# Side-chain requirements of a nanobody against a SnoaL-like domain protein

The starting design is a 116-residue nanobody modelled against a SnoaL-like domain protein from Congregibacter, with all three CDRs resting on a largely helical surface.

Target sequence: MMRATVFGLCLQLVSVTAFGACPDDSVAARYLRAIETMNWSQMEALLADDASYSDPTMTYFDREPIQLVGSANIVDFWRSGAEESGTNKISYTTTGCFETAGYFLVNLDIDVRVAGTYWNVNKDWISLPGKVVSIVRVTDGRVSEHHDYVEYSAADSTVKQLQKQYGALKK

Starting nanobody: QVQLQESGGGLVQAGGSLRLSCVASGRTYFLGEMVWFRQAPGKERKFVAAIGATTIKYAESVKGRFTISRDNAKNTVHLQMNSLKPEDTAVYYCHSEKIFSGREYWGKGTQVTVSS

Numbering is sequential along each chain and follows no antibody scheme. All structures and binding effects are predictions from computer-generated interfaces, not measurements.

CDR1 lies against the target helix bearing F77, S80 and G81. CDR2 and nearby framework residues meet the target's charged D62–E64 loop, while CDR3 reaches target F61, E84 and W119. Each step modifies the current lead, the best design so far, and its substitutions are carried forward only if they improve on it.

## 1. Y29→L and S101→R

In CDR1, Y29 rests on target F77, while S101 in CDR3 only grazes target Y118. The paired substitutions are predicted to be strongly affinity-reducing. No reliable pose emerges, so contacts cannot explain the loss, and neither change can be singled out.

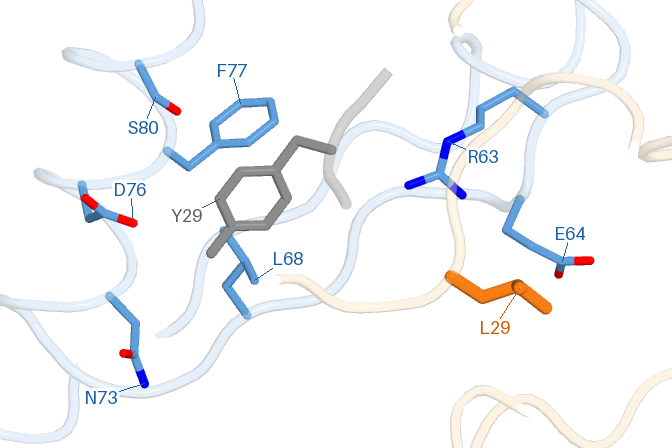
Y29→L, overlaid on the earlier pose near target D76 and F77, with the old side chain gray, the new one orange and target residues blue. These views use one predicted model apiece and draw its polar contacts as dashes; the description keeps to bonds found in a majority of the models.

## 2. F100→P

F100 in CDR3 lies against the aromatic target residues F61 and W119. Carrying F100→P, the binder is expected to interact more weakly than the current lead. Its placement is uncertain, but in this background the loop may tolerate poorly either the missing aromatic ring or the stiffer backbone.

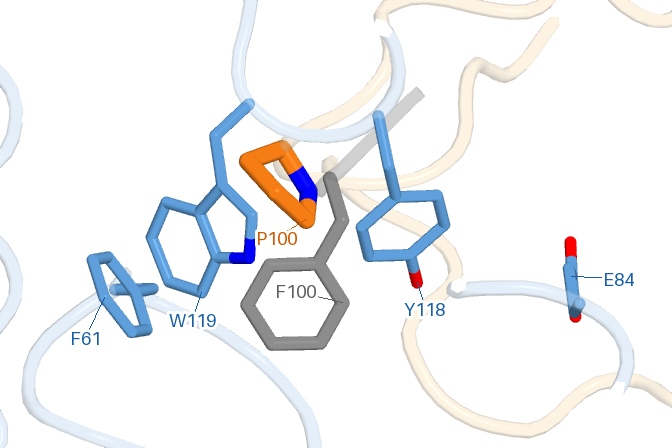
F100→P beside target F61, Y118 and W119.

## 3. Y29→V and K98→R

Binder Y29 contacts target F77, and K98 in CDR3 forms a salt bridge with target E84. With both replaced, predicted binding falls far below that of the current lead. The variant cannot be placed with confidence. Arginine preserves the charge whereas valine removes a ring, making position 29 a plausible but unproven cause.

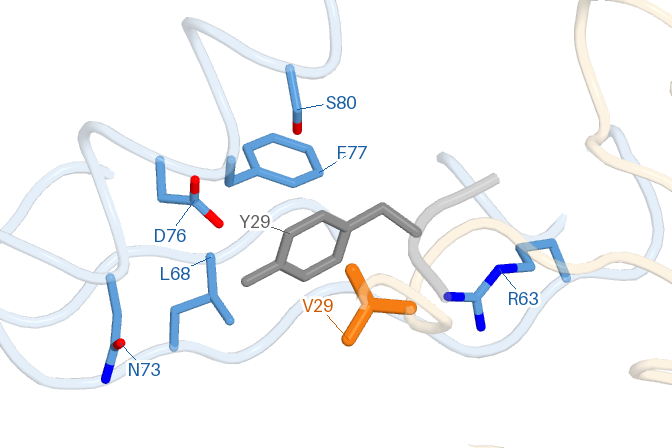
Y29→V, superimposed on the earlier pose near target L68, D76 and F77.

## 4. F30→W and R103→L

F30 in CDR1 sits against target M58, F77 and G81; R103 in CDR3 has no persistent partner. The computed outcome is a gain in binding, and this variant becomes the current lead.

W30 keeps the same packing and adds a hydrogen bond to target S80, while L103 also lacks a steady contact. An indole offers both a broad nonpolar face and a hydrogen-bond donor, which probably suits this site, although its effect is not isolated.

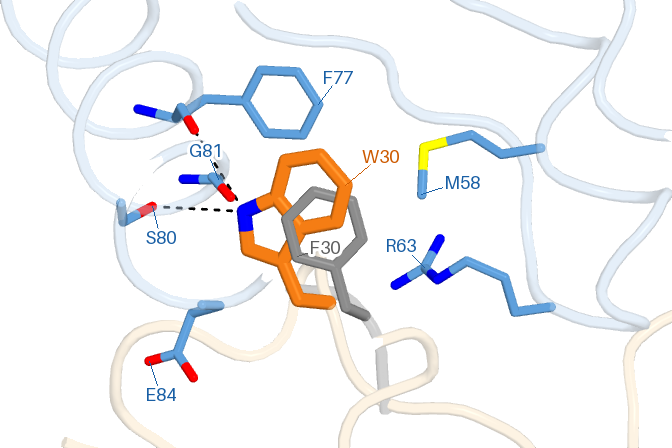
F30→W among target M58, F77, S80 and G81.

## 5. L31→P

The backbone of L31 in CDR1 hydrogen-bonds to target R63. Proline here is modelled as strongly affinity-reducing. No dependable pose is available, but proline lacks an amide hydrogen and restricts backbone angles, either of which could disturb the loop.

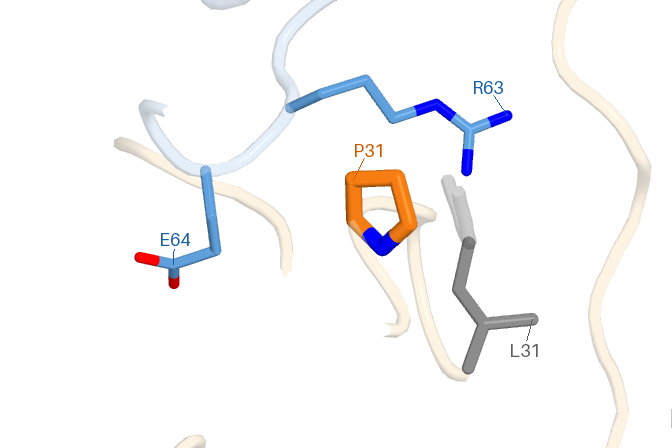
L31→P near target R63 and E64.

## 6. A53→L and F100→P

A53 in CDR2 fits against the target's D62–E64 loop, bonding to D62 through its backbone. In the current lead, F100 touches target F61, S85 and W119. With both substitutions, the predicted interaction is far weaker. The binder has no well-defined placement from which to read a cause.

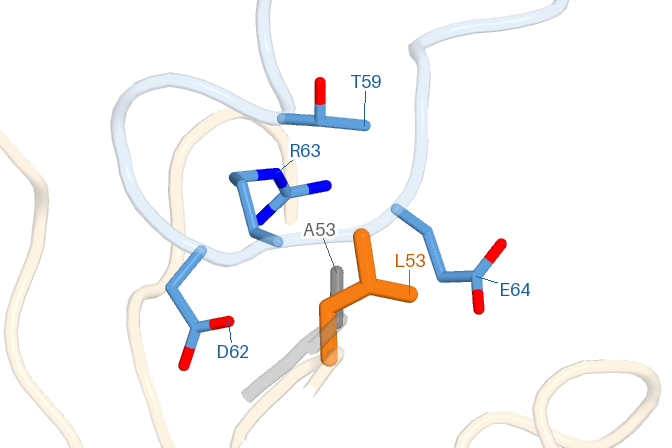
A53→L beside target T59, D62, R63 and E64.

## 7. K98→I and F100→P

Within CDR3, K98 pairs with target E84, and F100 contacts target F61, S85 and W119. Replacing both raises predicted binding above that of the current lead, and the pair is retained.

I98 only brushes target Y118, while P100 settles against Y118 and W119. Binder S101 gains backbone hydrogen bonds to target Y118 and K170, although CDR1 loses its bonds to target R63 and S80. Since proline alone was unfavorable in step 2, its value appears to depend on context; releasing the lysine salt bridge may let the loop reseat.

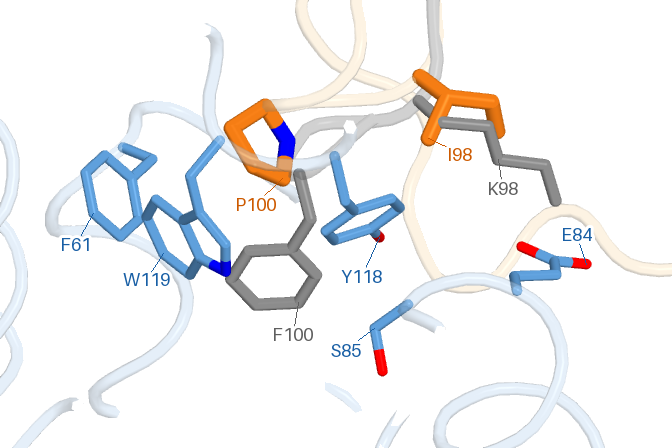
K98→I and F100→P with target F61, E84, Y118 and W119.

## 8. A53→L and T54→R

In CDR2, A53 now touches target T59, D62 and E64, and T54 hydrogen-bonds to D62 through both backbone and side chain. The predicted outcome of changing them is a large loss of binding.

The pose shifts. L53 adds contact with target R63 and R54 bonds to the backbone of target T59, but hydrogen bonding to D62 thins, and framework R70 loses its salt bridge with target E64. Restored CDR1 bonds to R63 apparently do not compensate. The bulkier pair may unsettle the grip on D62.

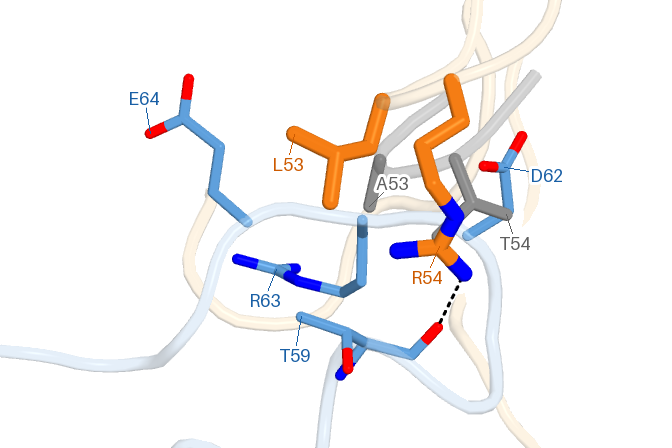
A53→L and T54→R against target T59, D62, R63 and E64.

## 9. A53→L

Here A53, which lies on target T59, D62 and E64, is replaced alone. The substitution is computed to be strongly affinity-reducing. No trustworthy pose results, but the comparison suggests that this background cannot readily accommodate leucine beside the target loop.

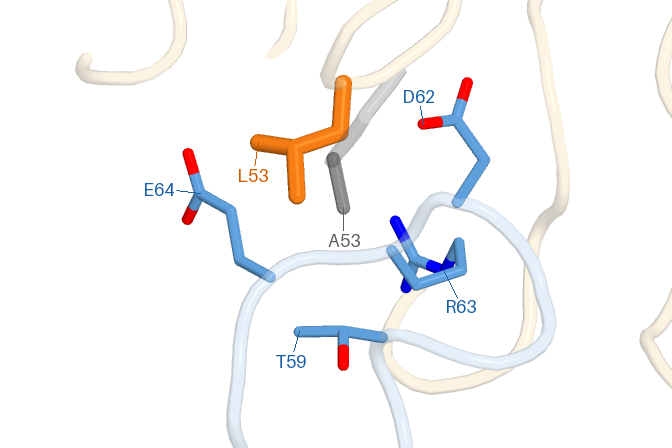
A53→L next to target T59 and the D62–E64 loop.

## 10. E33→P and A53→L

E33 in CDR1 holds a negative charge close to target D62, the same acidic residue that binder A53 engages. Carrying both substitutions, the binder forms a stronger predicted interaction than the current lead and replaces it.

P33 rests on D62, and L53 spans target T59 and D62–E64 with its backbone bonds intact. Binder R27 and Y29 gain contact with target D76, and Y29 bonds again to target R63, although the R70 salt bridge disappears. Set against step 9, E33→P makes the difference, plausibly by removing charge repulsion. Whether leucine itself helps remains unknown.

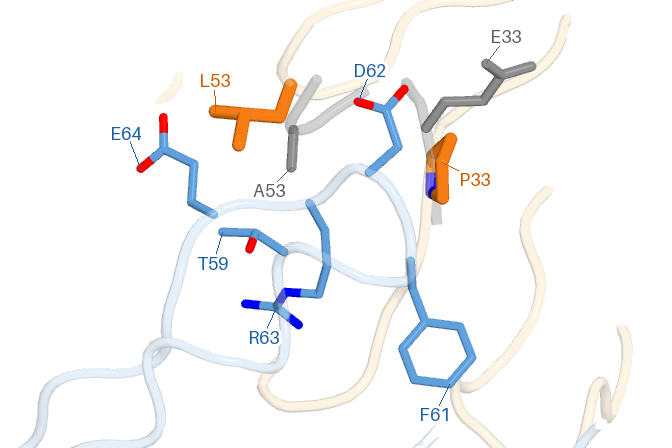
E33→P and A53→L around target T59, D62, R63 and E64.

## 11. I99→W

I99 in CDR3 nestles against target M58, F61 and R63. With tryptophan there, modelled binding drops sharply relative to the current lead.

W99 keeps F61 but exchanges M58 and R63 for target W119 and Y152. Binder P33 and S101 also lose their packing on target D62 and W119, respectively. The large ring seemingly cannot occupy the isoleucine's site, and polar contacts gained elsewhere do not offset this.

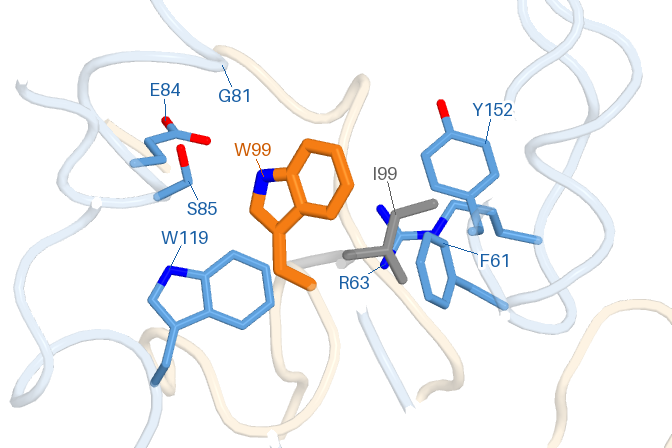
I99→W amid target F61, R63, W119 and Y152.

## 12. G102→R

G102 in CDR3 makes only glancing contact with target K170. The expected outcome of G102→R is a gain in binding, and the substitution is kept.

R102 lies along target F61 and forms a salt bridge with target D156. Arginine probably suits the position because its long stem can cover an aromatic surface while its charged tip reaches the carboxylate.

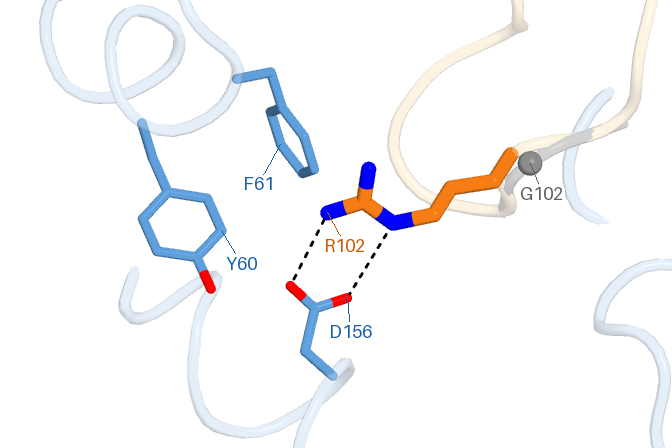
G102→R with target Y60, F61 and D156.

## 13. Y29→R

Binder Y29 now covers target I66, L68, D76 and F77, hydrogen-bonding to D76 and, through its backbone, to R63. Arginine is predicted to be affinity-reducing.

R29 retains the backbone bond and reaches target N73, but the packing is lost. Binder R27 also switches its salt bridge from target D76 to E84. A flexible, charged chain seems a poor substitute for a ring on this mostly nonpolar patch.

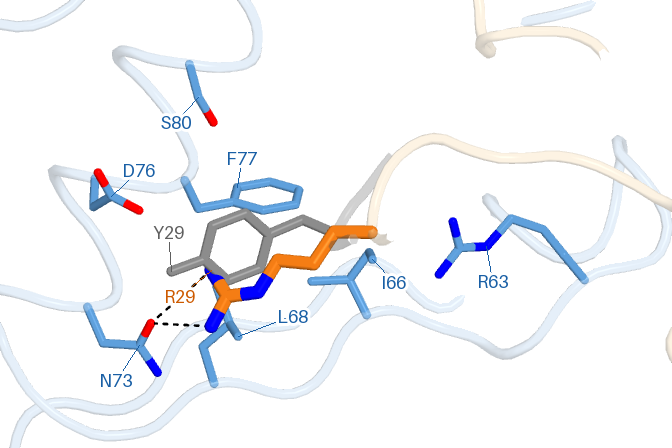
Y29→R near target I66, L68, N73, D76 and F77.

## 14. L31→V and P100→S

Binder L31 bonds through its backbone to target R63, while P100 now contacts target F61, W119 and Y152. The doubly substituted binder is computed to interact more weakly than the current lead.

V31 preserves the backbone bond, whereas S100 scarcely reaches W119. Binder Y29 and W30 also lose some contacts. A small polar residue probably covers the aromatic cluster poorly, though valine may contribute by altering CDR1.

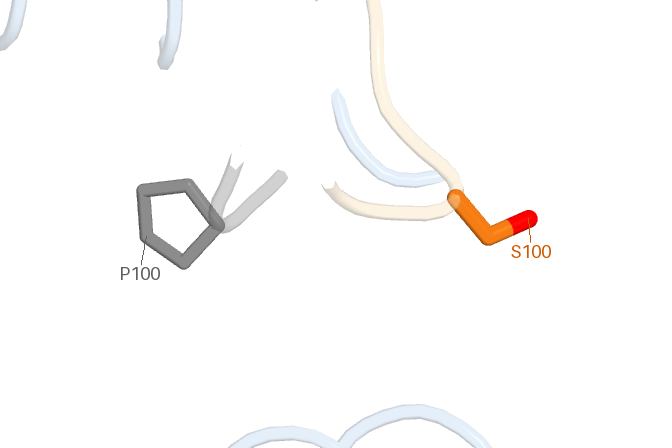
P100→S, with the old binder overlaid on the new pose and no target residue close enough to draw.

## 15. Y29→S and P100→F

Binder Y29 spans target I66, L68, D76 and F77, and P100 sits on target F61, W119 and Y152. With these substitutions, predicted binding is far below that of the current lead.

S29 keeps only F77 and the backbone bond to target R63. F100 touches the same residues as proline, but binder R102 loses contact with F61. Both changes may matter, although every variant lacking Y29 has fared worse.

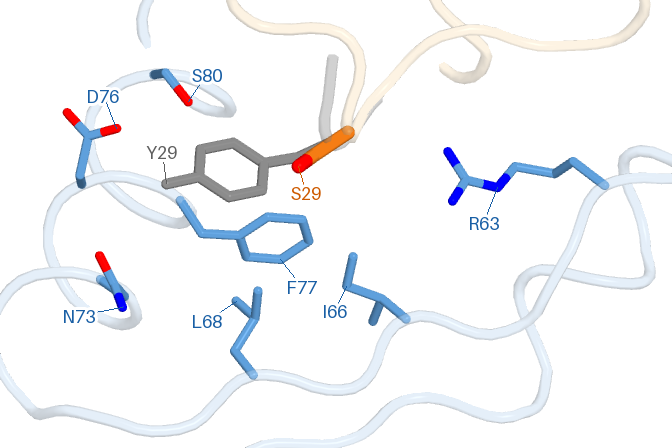
Y29→S beside target I66, L68, D76 and F77.

## The resulting design and what the target favors

The best design is that of step 12, carrying F30→W, E33→P, A53→L, K98→I, F100→P, G102→R and R103→L. Its interface is confidently modelled, and its predicted binding is far better than that of the starting nanobody.

Final nanobody: QVQLQESGGGLVQAGGSLRLSCVASGRTYWLGPMVWFRQAPGKERKFVAAIGLTTIKYAESVKGRFTISRDNAKNTVHLQMNSLKPEDTAVYYCHSEIIPSRLEYWGKGTQVTVSS

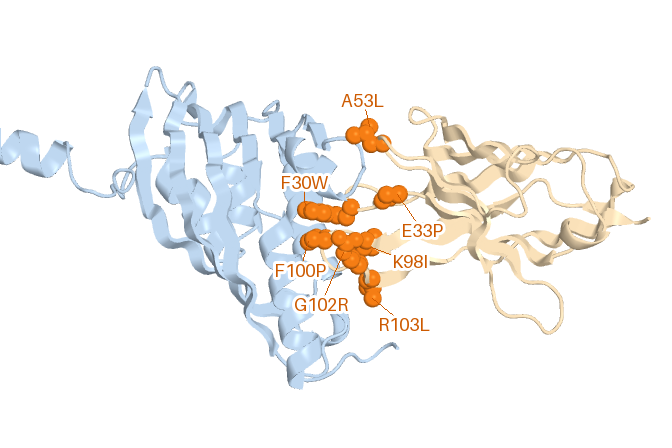
The final complex, with the target pale blue, the binder pale orange and side chains that differ from the start as orange spheres.

In CDR1, the predictions favor aromatic residues that also hydrogen-bond, Y29 and W30, around target F77. Near target D62, they favor uncharged proline over glutamate at binder position 33, together with intact hydrogen bonding from positions 53–55. In CDR3, they favor compact nonpolar residues, I99 and P100, against the aromatic surface around target F61, and arginine at 102 to reach target D156.

Some preferences are conditional: L53 appears in an improved design only with P33, and P100 only with I98. The predictions argue against replacing Y29, placing proline at 31 or tryptophan at 99, and, less certainly because they were tested only in pairs, arginine at 54 or serine at 100.